Sequence variants of a minibinder against Cmr5

The target is bacterial Cmr5, a protein associated with the CRISPR type III-B/RAMP module. Its binding site is mostly helical, with a hydrophobic patch bordered by polar side chains and loops.

Target sequence: MKLDFLNGMKDPYLATTEGRGVFLSGVVLGVLAVVQTPPGSSIDAAPIYKQLNFGRMQRRDIRGHISKAAKLIDIYVKNMGRDDASGAKQEAFGGIIKCVNLAEKLKAIAAEAGEMLLTCGERDLGVDGNFVFSVAFLNAEKYFWKLFKKAEEE

Starting binder, 67 residues: MSEEEIRAAIRELADELERDFPEIDAHKILEELEGDPRNQVRVLAQGRRYFSPESVALIERAERALQ

This is the structural model for those sequences.
Amino acid sequence: MKLDFLNGMKDPYLATTEGRGVFLSGVVLGVLAVVQTPPGSSIDAAPIYKQLNFGRMQRRDIRGHISKAAKLIDIYVKNMGRDDASGAKQEAFGGIIKCVNLAEKLKAIAAEAGEMLLTCGERDLGVDGNFVFSVAFLNAEKYFWKLFKKAEEE
Amino acid sequence: MSEEEIRAAIRELADELERDFPEIDAHKILEELEGDPRNQVRVLAQGRRYFSPESVALIERAERALQ
């Protein structure tokens, strides 16, 4: 899992353990939200999106969502392709449904995020943390591929 | 600010963000929050440190208009 592309965002917060944990939380929850989104619907139809206090998250909220999501990753990924008899979900998901070891990669992100966030207090996430989470969540597919892109492919 | 002016401001802010921070797909963010300009502006306002002072002023005007 590669985080070096975050240096290009020129944000000192993203160099901190908290900032990286928040970013990774956004990525894993955002990918799961994409998986939950019915074909032809926007991401606000996803149950994960509806459970978030989007734009006003606290650190405790993110840790709770990560812990809950981590327990369900295998179920979400196992069922993603099996309900797609028509191919409609395959088109809606783009490349995510074709990702080799998707569940293992999502669990790796969730575990790393959870570990990073354990070092943080339970205070309000703040303006910087909410922005980072929102960017990571709403751009999650893009960042997911960057996290696991092989060096020769960059 | 009118609704049209708010929408134009939001798109302009997204253009600036993508120009200065190519790793952020700001128009994707706006697309995902389509139909909720209050939330679009709220997210942009949280990114104040990424914007010029001129754009921060624009964000603040949009926030006031959407109260």
């Amino acid at each position: 899992m590669k985080l070096d592309f975050l240096n290009g965002m020129k944000d000192p917060y993203l160099a901190t353990t908290e900032g990286r944990g928040v970013f990774l939380s956004g990525v894993v929850l955002g990918v799961l939200a994409v998986v939950q989104t019915p074909p032809g619907s926007s991401i606000d139809a996803a149950p994960i999106y509806k459970q978030l206090n989007f734009g006003r998250m606290q650190r405790r909220d993110i840790r709770g969502h990560i812990s809950k999501a981590a327990k369900l990753i295998d179920i979400y990924v196992k069922n993603m392709g099996r309900d797609d008899a028509s191919g409609a979900k395959q088109e809606a998901f783009g490349g995510i449904i074709k990702c080799v070891n998707l569940a293992e990669k999502l669990k790796a992100i969730a575990a790393e995020a959870g570990e990073m966030l354990l070092t943080c207090g339970e205070r309000d996430l703040g303006v910087d943390g909410n922005f980072v989470f929102s960017v990571a969540f709403l751009n999650a597919e893009k960042y997911f591929w960057k996290l696991f892109k092989k060096a020769e492919e960059e | 600010m009118s609704e049209e002016e708010i929408r134009a401001a939001i798109r302009e802010l997204a253009d600036e963000l993508e120009r200065d921070f190519p790793e952020i797909d700001a128009h994707k963010i706006l697309e995902e929050l389509e139909g909720d300009p209050r939330n679009q502006v709220r997210v942009l306002a949280q990114g104040r440190r990424y914007f010029s002072p001129e754009s921060v002023a624009l964000i603040e005007r949009a926030e006031r208009a959407l109260q």

Every structure described here, and every gain, loss or tie in binding, is a computational estimate rather than a measurement.

At the start, binder Ile24, Ile29, Leu33 and Val43 cover the patch formed by target Phe131, Val135 and Leu138. The loop after binder helix 1 lies against target Met9. On binder helix 3, Gln46 hydrogen-bonds to the backbone of target Gly55, Arg49 forms salt bridges with target Asp11 and Asp128, and Tyr50 hydrogen-bonds to target Asp11. All mutations are in the binder, and each mutant is built on the running best, initially the starting design.

Asn39→Tyr + Gln46→Tyr + Tyr50→Trp is likely to be very detrimental to binding, relative to the running best. In helix 3, binder Asn39 only grazes the target, whereas Gln46 and Tyr50 supply hydrogen bonds and rest against target Phe131. The larger rings may crowd this face, but the mutant cannot be placed reliably, so its contacts are unknown.

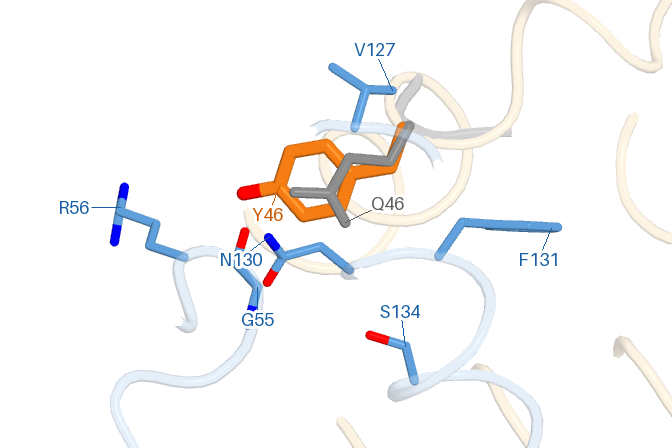
Gln46→Tyr, overlaid on the earlier pose near target Gly55, Val127 and Phe131, with the old side chain gray, the new one orange and target residues blue. Dashes in these pictures mark polar contacts in a single prediction; the text follows the consensus of the predictions, so the two can differ.

Following Gln46→Tyr alone, the binder is predicted to bind more weakly. The tyrosine keeps a hydrogen bond to the backbone of target Gly55 and still meets target Val127 and Phe131, but its packing moves from target Gly55 to Asn130. A slim, flexible amide may fit beside this target loop better than a rigid ring.

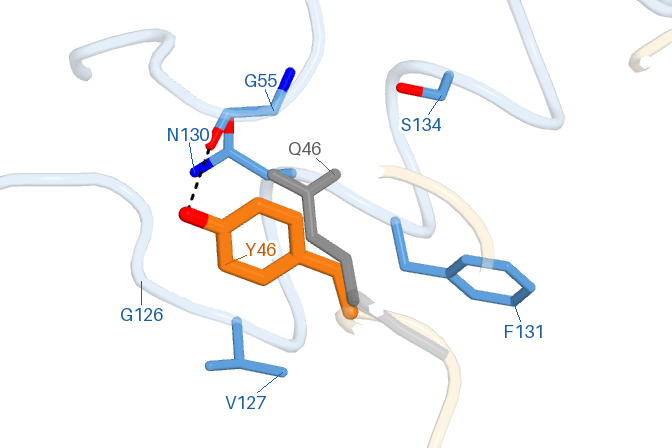
Gln46→Tyr beside target Gly55, Val127, Asn130 and Phe131.

Glu32→Tyr + Gln46→Leu + Arg49→Phe: a far worse binder, by prediction. The binder shifts, and its residue 32, in helix 2, leaves target Ile43 and Leu138 for Met9. Binder Leu46 loses the hydrogen bond to target Gly55, and Phe49 lies against target Arg56 with the salt bridges gone. Those polar links plausibly help hold the binder in register.

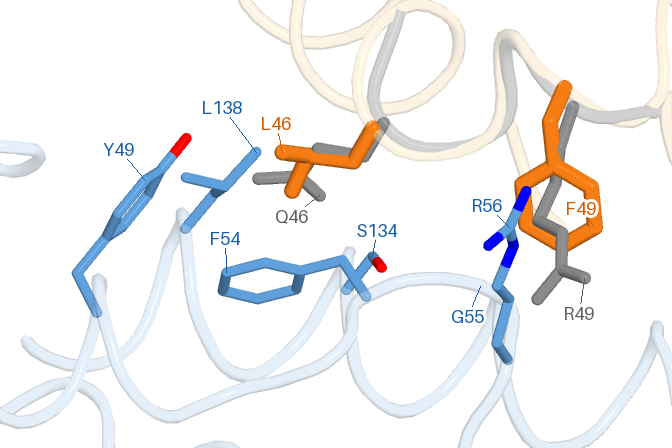
Gln46→Leu + Arg49→Phe near target Phe54, Arg56 and Leu138, with the old binder overlaid on the new pose.

Asp20→Tyr + Ala45→Leu + Gln46→Ser is likely to harm binding severely. Binder Asp20, in helix 1, only brushes target Lys10, and Ala45, in helix 3, has no stable partner. Serine may be too short to reach target Gly55 as glutamine does, but no dependable placement emerges, and the three effects cannot be separated.

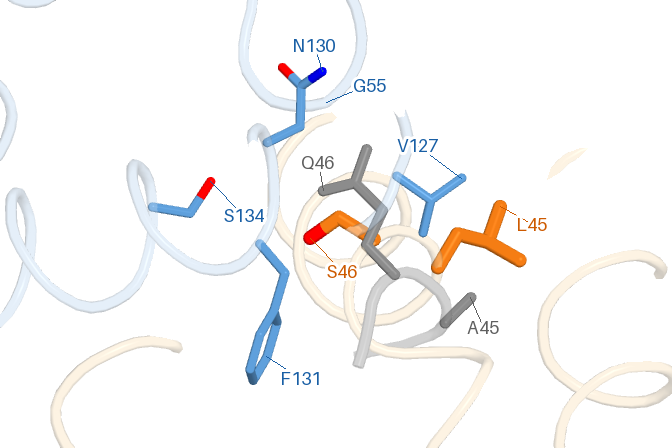
Gln46→Ser + Ala45→Leu near target Gly55, Val127 and Phe131.

Following Val43→Leu, the binder is expected to bind about as strongly as before. This helix 3 residue stays on target Phe131 but leaves target Ser134. Elsewhere, binder Ile29 gains contact with target Asn139, and binder Gln46 stops packing against target Gly55. These small changes appear to cancel, and the starting design remains the running best.

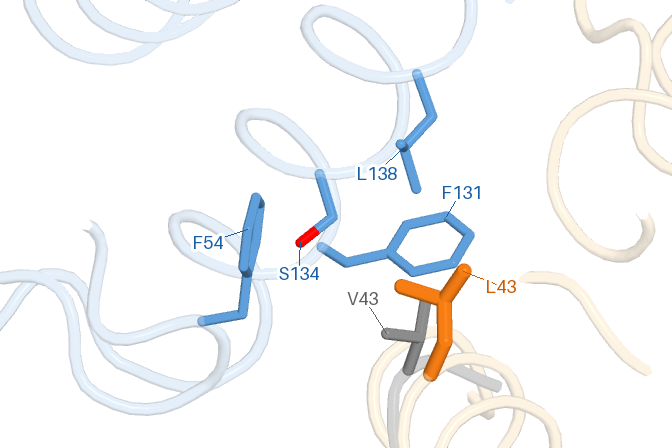
Val43→Leu beside target Phe131 and Ser134.

Glu23→Ser + Leu33→Phe + Gln46→Ala: a worse predicted binder. It sits differently on the target. Binder loop residue 23 gives up target Met9, Lys142, Tyr143 and Lys146, while Phe33, in helix 2, lies on target Val135, Leu138 and Asn139. Binder Ala46 meets target Phe54 instead of bonding to Gly55. With the whole interface rearranged, no single mutation can be blamed.

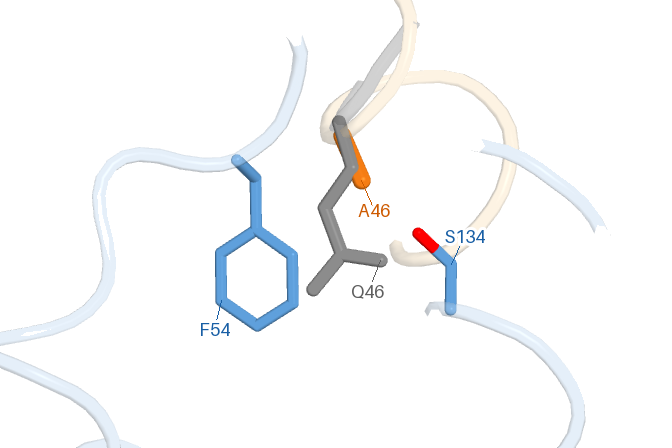
Gln46→Ala near target Phe54 and Ser134, with the old binder overlaid on the new pose.

Phe21→His + Glu23→Asp + Ile29→Leu is likely to benefit binding, and becomes the running best. Where binder Phe21 simply rests on target Met9, histidine uses its polar ring to hydrogen-bond to that residue's backbone. Binder Asp23 and Leu29 keep their predecessors' partners. Elsewhere, binder Glu32 gains a backbone hydrogen bond with target Tyr49, while helix 3 loses some packing. The added hydrogen bonds may explain the gain.

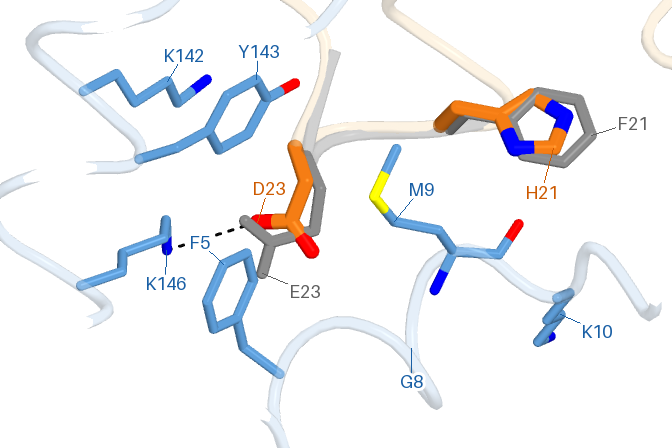
Glu23→Asp + Phe21→His near target Met9, Lys142, Tyr143 and Lys146.

Following Asp23→Glu, modelled binding is about as strong as before. Glutamate keeps target Met9 and the backbone bond with target Tyr143, adds target Gly8, and loses the links to target Lys142 and Lys146. This suggests that the preceding gain owes little to position 23. The running best keeps aspartate.

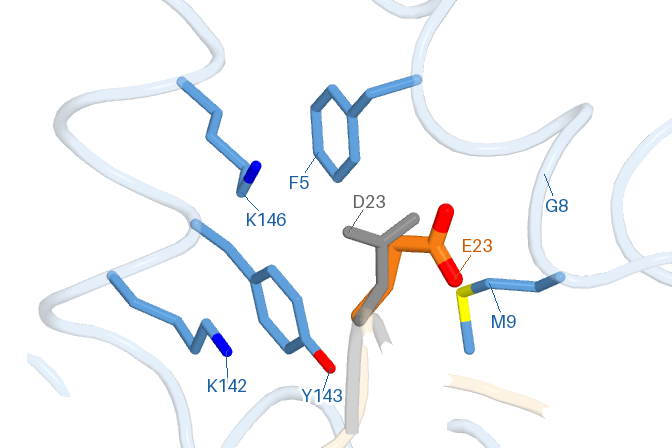
Asp23→Glu among target Gly8, Met9, Tyr143 and Lys146.

Val43→Phe: a better binder in the prediction, and the new running best. Valine here reaches only target Phe131, while phenylalanine spans target Phe131, Ser134 and Val135. Binder Lys28 also gains a hydrogen bond to the backbone of target Leu138. Since leucine makes no difference in the starting design, the broad ring probably fills space that the aliphatic side chains leave open.

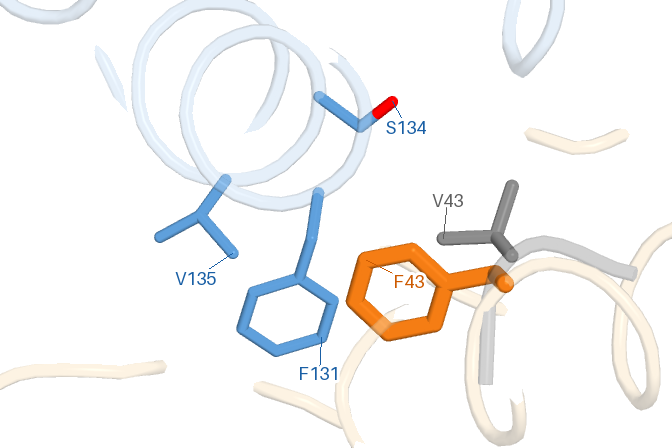
Val43→Phe against target Phe131, Ser134 and Val135.

Asp23→Gln + Phe43→Tyr + Arg49→Lys is likely to be highly detrimental relative to the running best. The complex is too uncertain to show new contacts. Chemically, the mutant removes the charge paired with target Lys146, brings a hydroxyl to the hydrophobic patch, and replaces the forked guanidinium that bridges target Asp11 and Asp128. Any of these could contribute.

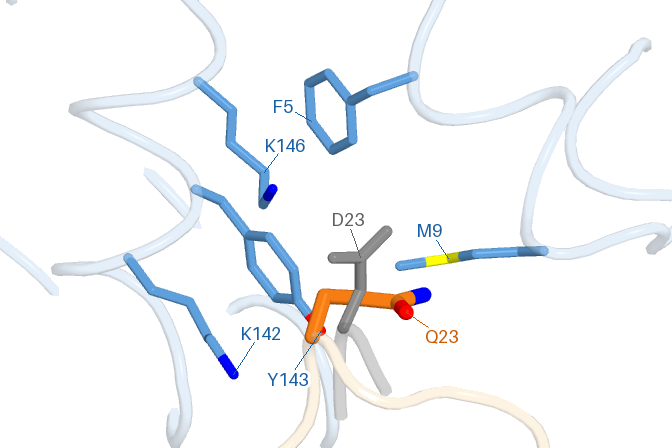
Asp23→Gln, overlaid on the earlier pose near target Lys142, Tyr143 and Lys146.

Following Lys28→Met + Glu34→Lys + Phe43→His, the binder is computed to bind much more weakly. Binder Met28, in helix 2, touches target Asn139 but cannot keep lysine's hydrogen bond. Binder His43 stays on target Phe131 and bonds to Ser134, yet loses target Val135. Binder loop residue 34, previously unengaged, forms a salt bridge with target Asp44. The new polar contacts apparently fail to repay what is lost.

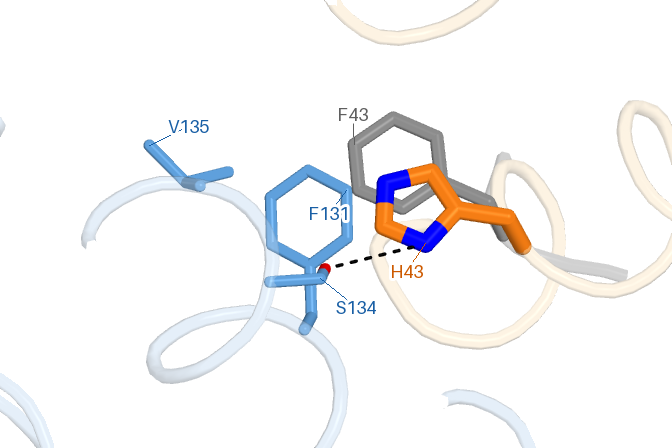
Phe43→His beside target Phe131, Ser134 and Val135.

Lys28→Ile + Glu32→Thr + Glu34→His: a much worse binder, as modelled. Binder Ile28 merely skims target Leu138, and Thr32 trades target Ile43 and Tyr49 for Leu138. Although binder His34 hydrogen-bonds to target Asp44, binder Phe43 slips off target Val135. Losing the hydrogen bonds from helix 2 may matter, and beta-branched residues, especially threonine, may suit that helix poorly.

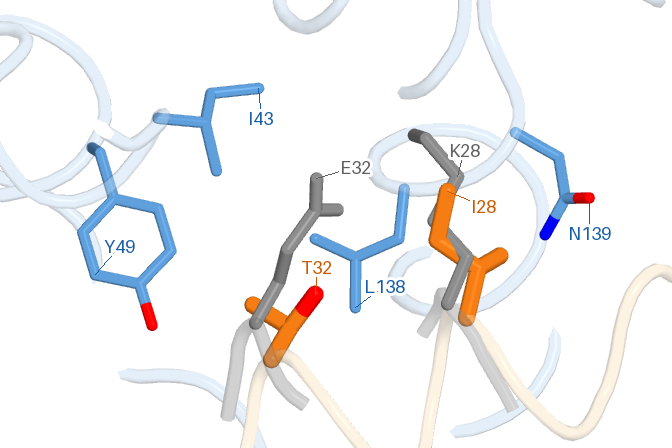
Glu32→Thr + Lys28→Ile near target Ile43, Tyr49 and Leu138.

Lys28→Arg + Phe43→Val + Gly47→Ala is likely to weaken binding greatly. Binder Arg28 and Val43 make only glancing contact with target Leu138 and Phe131, respectively, while Ala47, in helix 3, now presses on target Phe131. The binder shifts, losing hydrogen bonds from its His21, Asp25 and Glu32. Giving up the ring probably contributes, given the earlier single mutation at position 43.

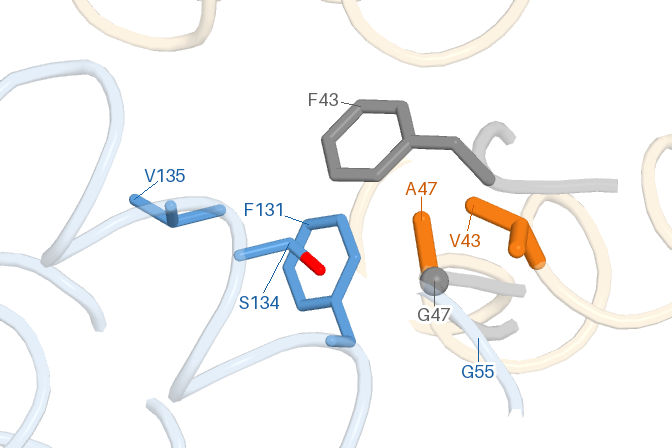
Phe43→Val + Gly47→Ala near target Phe131, Ser134 and Val135.

Following Ile24→Val + Leu33→Val + Tyr50→Leu, binding is predicted to be far weaker. In the running best, binder Ile24 covers target Val135, Leu33 covers target Phe54 and Leu138, and Tyr50 engages target Asp11 and Phe131. All three side chains shrink and a hydroxyl disappears, which could loosen the interface, though there is no trustworthy structure to confirm it.

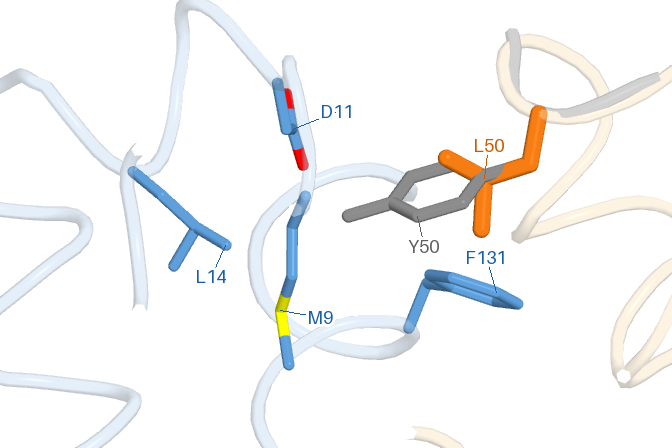
Tyr50→Leu, overlaid on the earlier pose near target Asp11, Leu14 and Phe131.

Asp23→Glu + Leu29→Ile + Glu34→Gly: a better predicted binder, carried forward as the running best. Binder Glu23 and Ile24 pick up target Met9, although the links to target Lys142 and Lys146 go. Binder Ile29 adds target Asn139 to its contacts with Val135 and Leu138. Binder residue 34 has no lasting contact before or after. Glycine might ease the loop or remove a charge near target Asp44, but its share is not isolated.

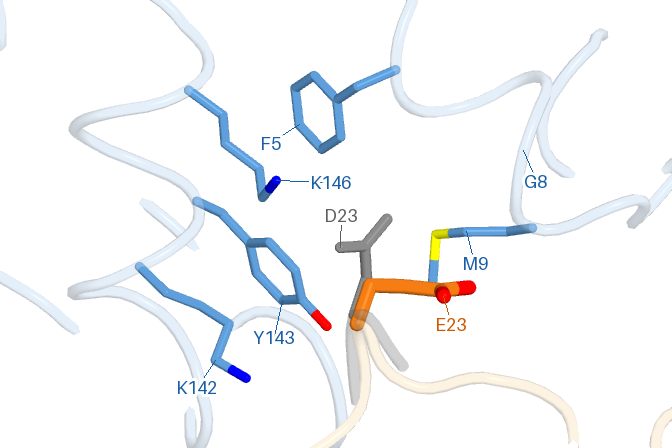
Asp23→Glu near target Met9, Lys142, Tyr143 and Lys146.

Lys28→Gly is likely to be detrimental to binding. The hydrogen bond to the backbone of target Leu138 disappears, binder Ile24 loses target Met9, and binder Leu33 loses target Phe54. Both the missing side chain and glycine's tendency to destabilize a helix could be responsible.

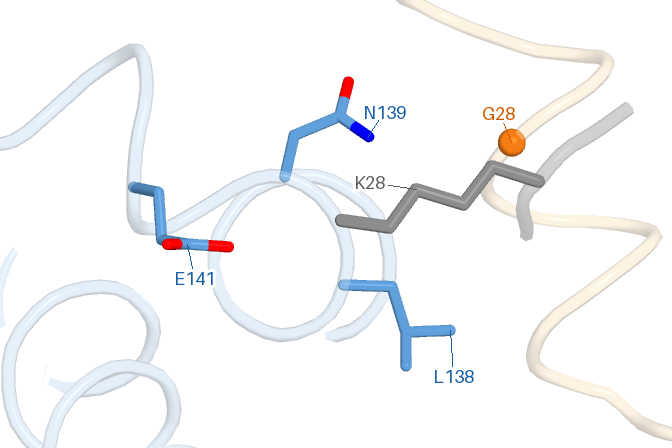
Lys28→Gly beside target Leu138, Asn139 and Glu141.

Following Glu23→Asn, the binder is expected to hold the target about as strongly as before, so glutamate stays. Asparagine exchanges contact with target Met9 for a hydrogen bond to target Lys146. The backbone bond with target Tyr143 persists with glutamate, aspartate and asparagine, which may explain their similar showing.

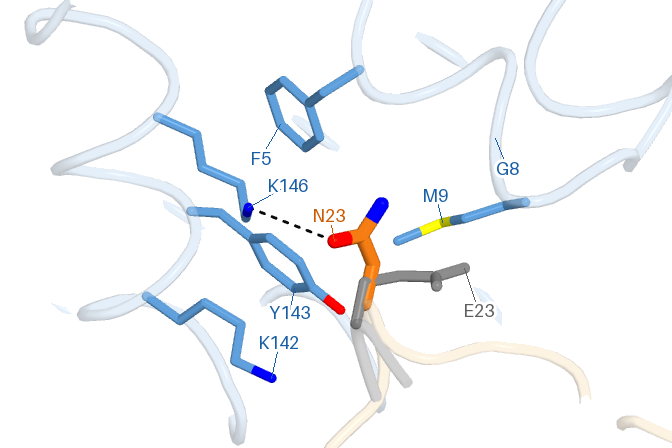
Glu23→Asn near target Met9, Tyr143 and Lys146.

The best design overall differs from the start by Phe21→His + Glu34→Gly + Val43→Phe. It is predicted to bind far better, and its interface is modelled with confidence.

Final binder: MSEEEIRAAIRELADELERDHPEIDAHKILEELGGDPRNQVRFLAQGRRYFSPESVALIERAERALQ

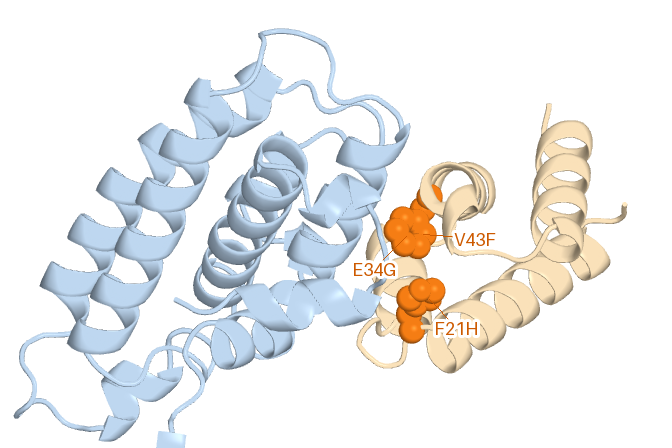
The final complex, with the target pale blue, the binder pale orange and the side chains that differ from the start as orange spheres.

The predictions favor a binder that covers target Phe131, Val135 and Leu138 with ample hydrophobic side chains. Phenylalanine at binder position 43 has the clearest support, alongside binder Ile24, Ile29 and Leu33. Around this core they favor polar groups that reach the target's backbone: binder Gln46 to target Gly55, binder Lys28 to target Leu138, and binder His21 to target Met9. Binder Arg49 and Tyr50 complement the acidic edge at target Asp11 and Asp128. Binder position 23 accepts glutamate, aspartate or asparagine, while the binder's His21 and Gly34 are supported only as parts of combinations.

The predictions argue most directly against tyrosine at binder position 46 and glycine at 28, and every other mutant that replaces Gln46 or Lys28 also fares worse. With less certainty, because these mutations come in groups, they disfavor polar rings at binder position 43, smaller side chains at 24, 33 and 50, and the loss of Arg49 or Glu32.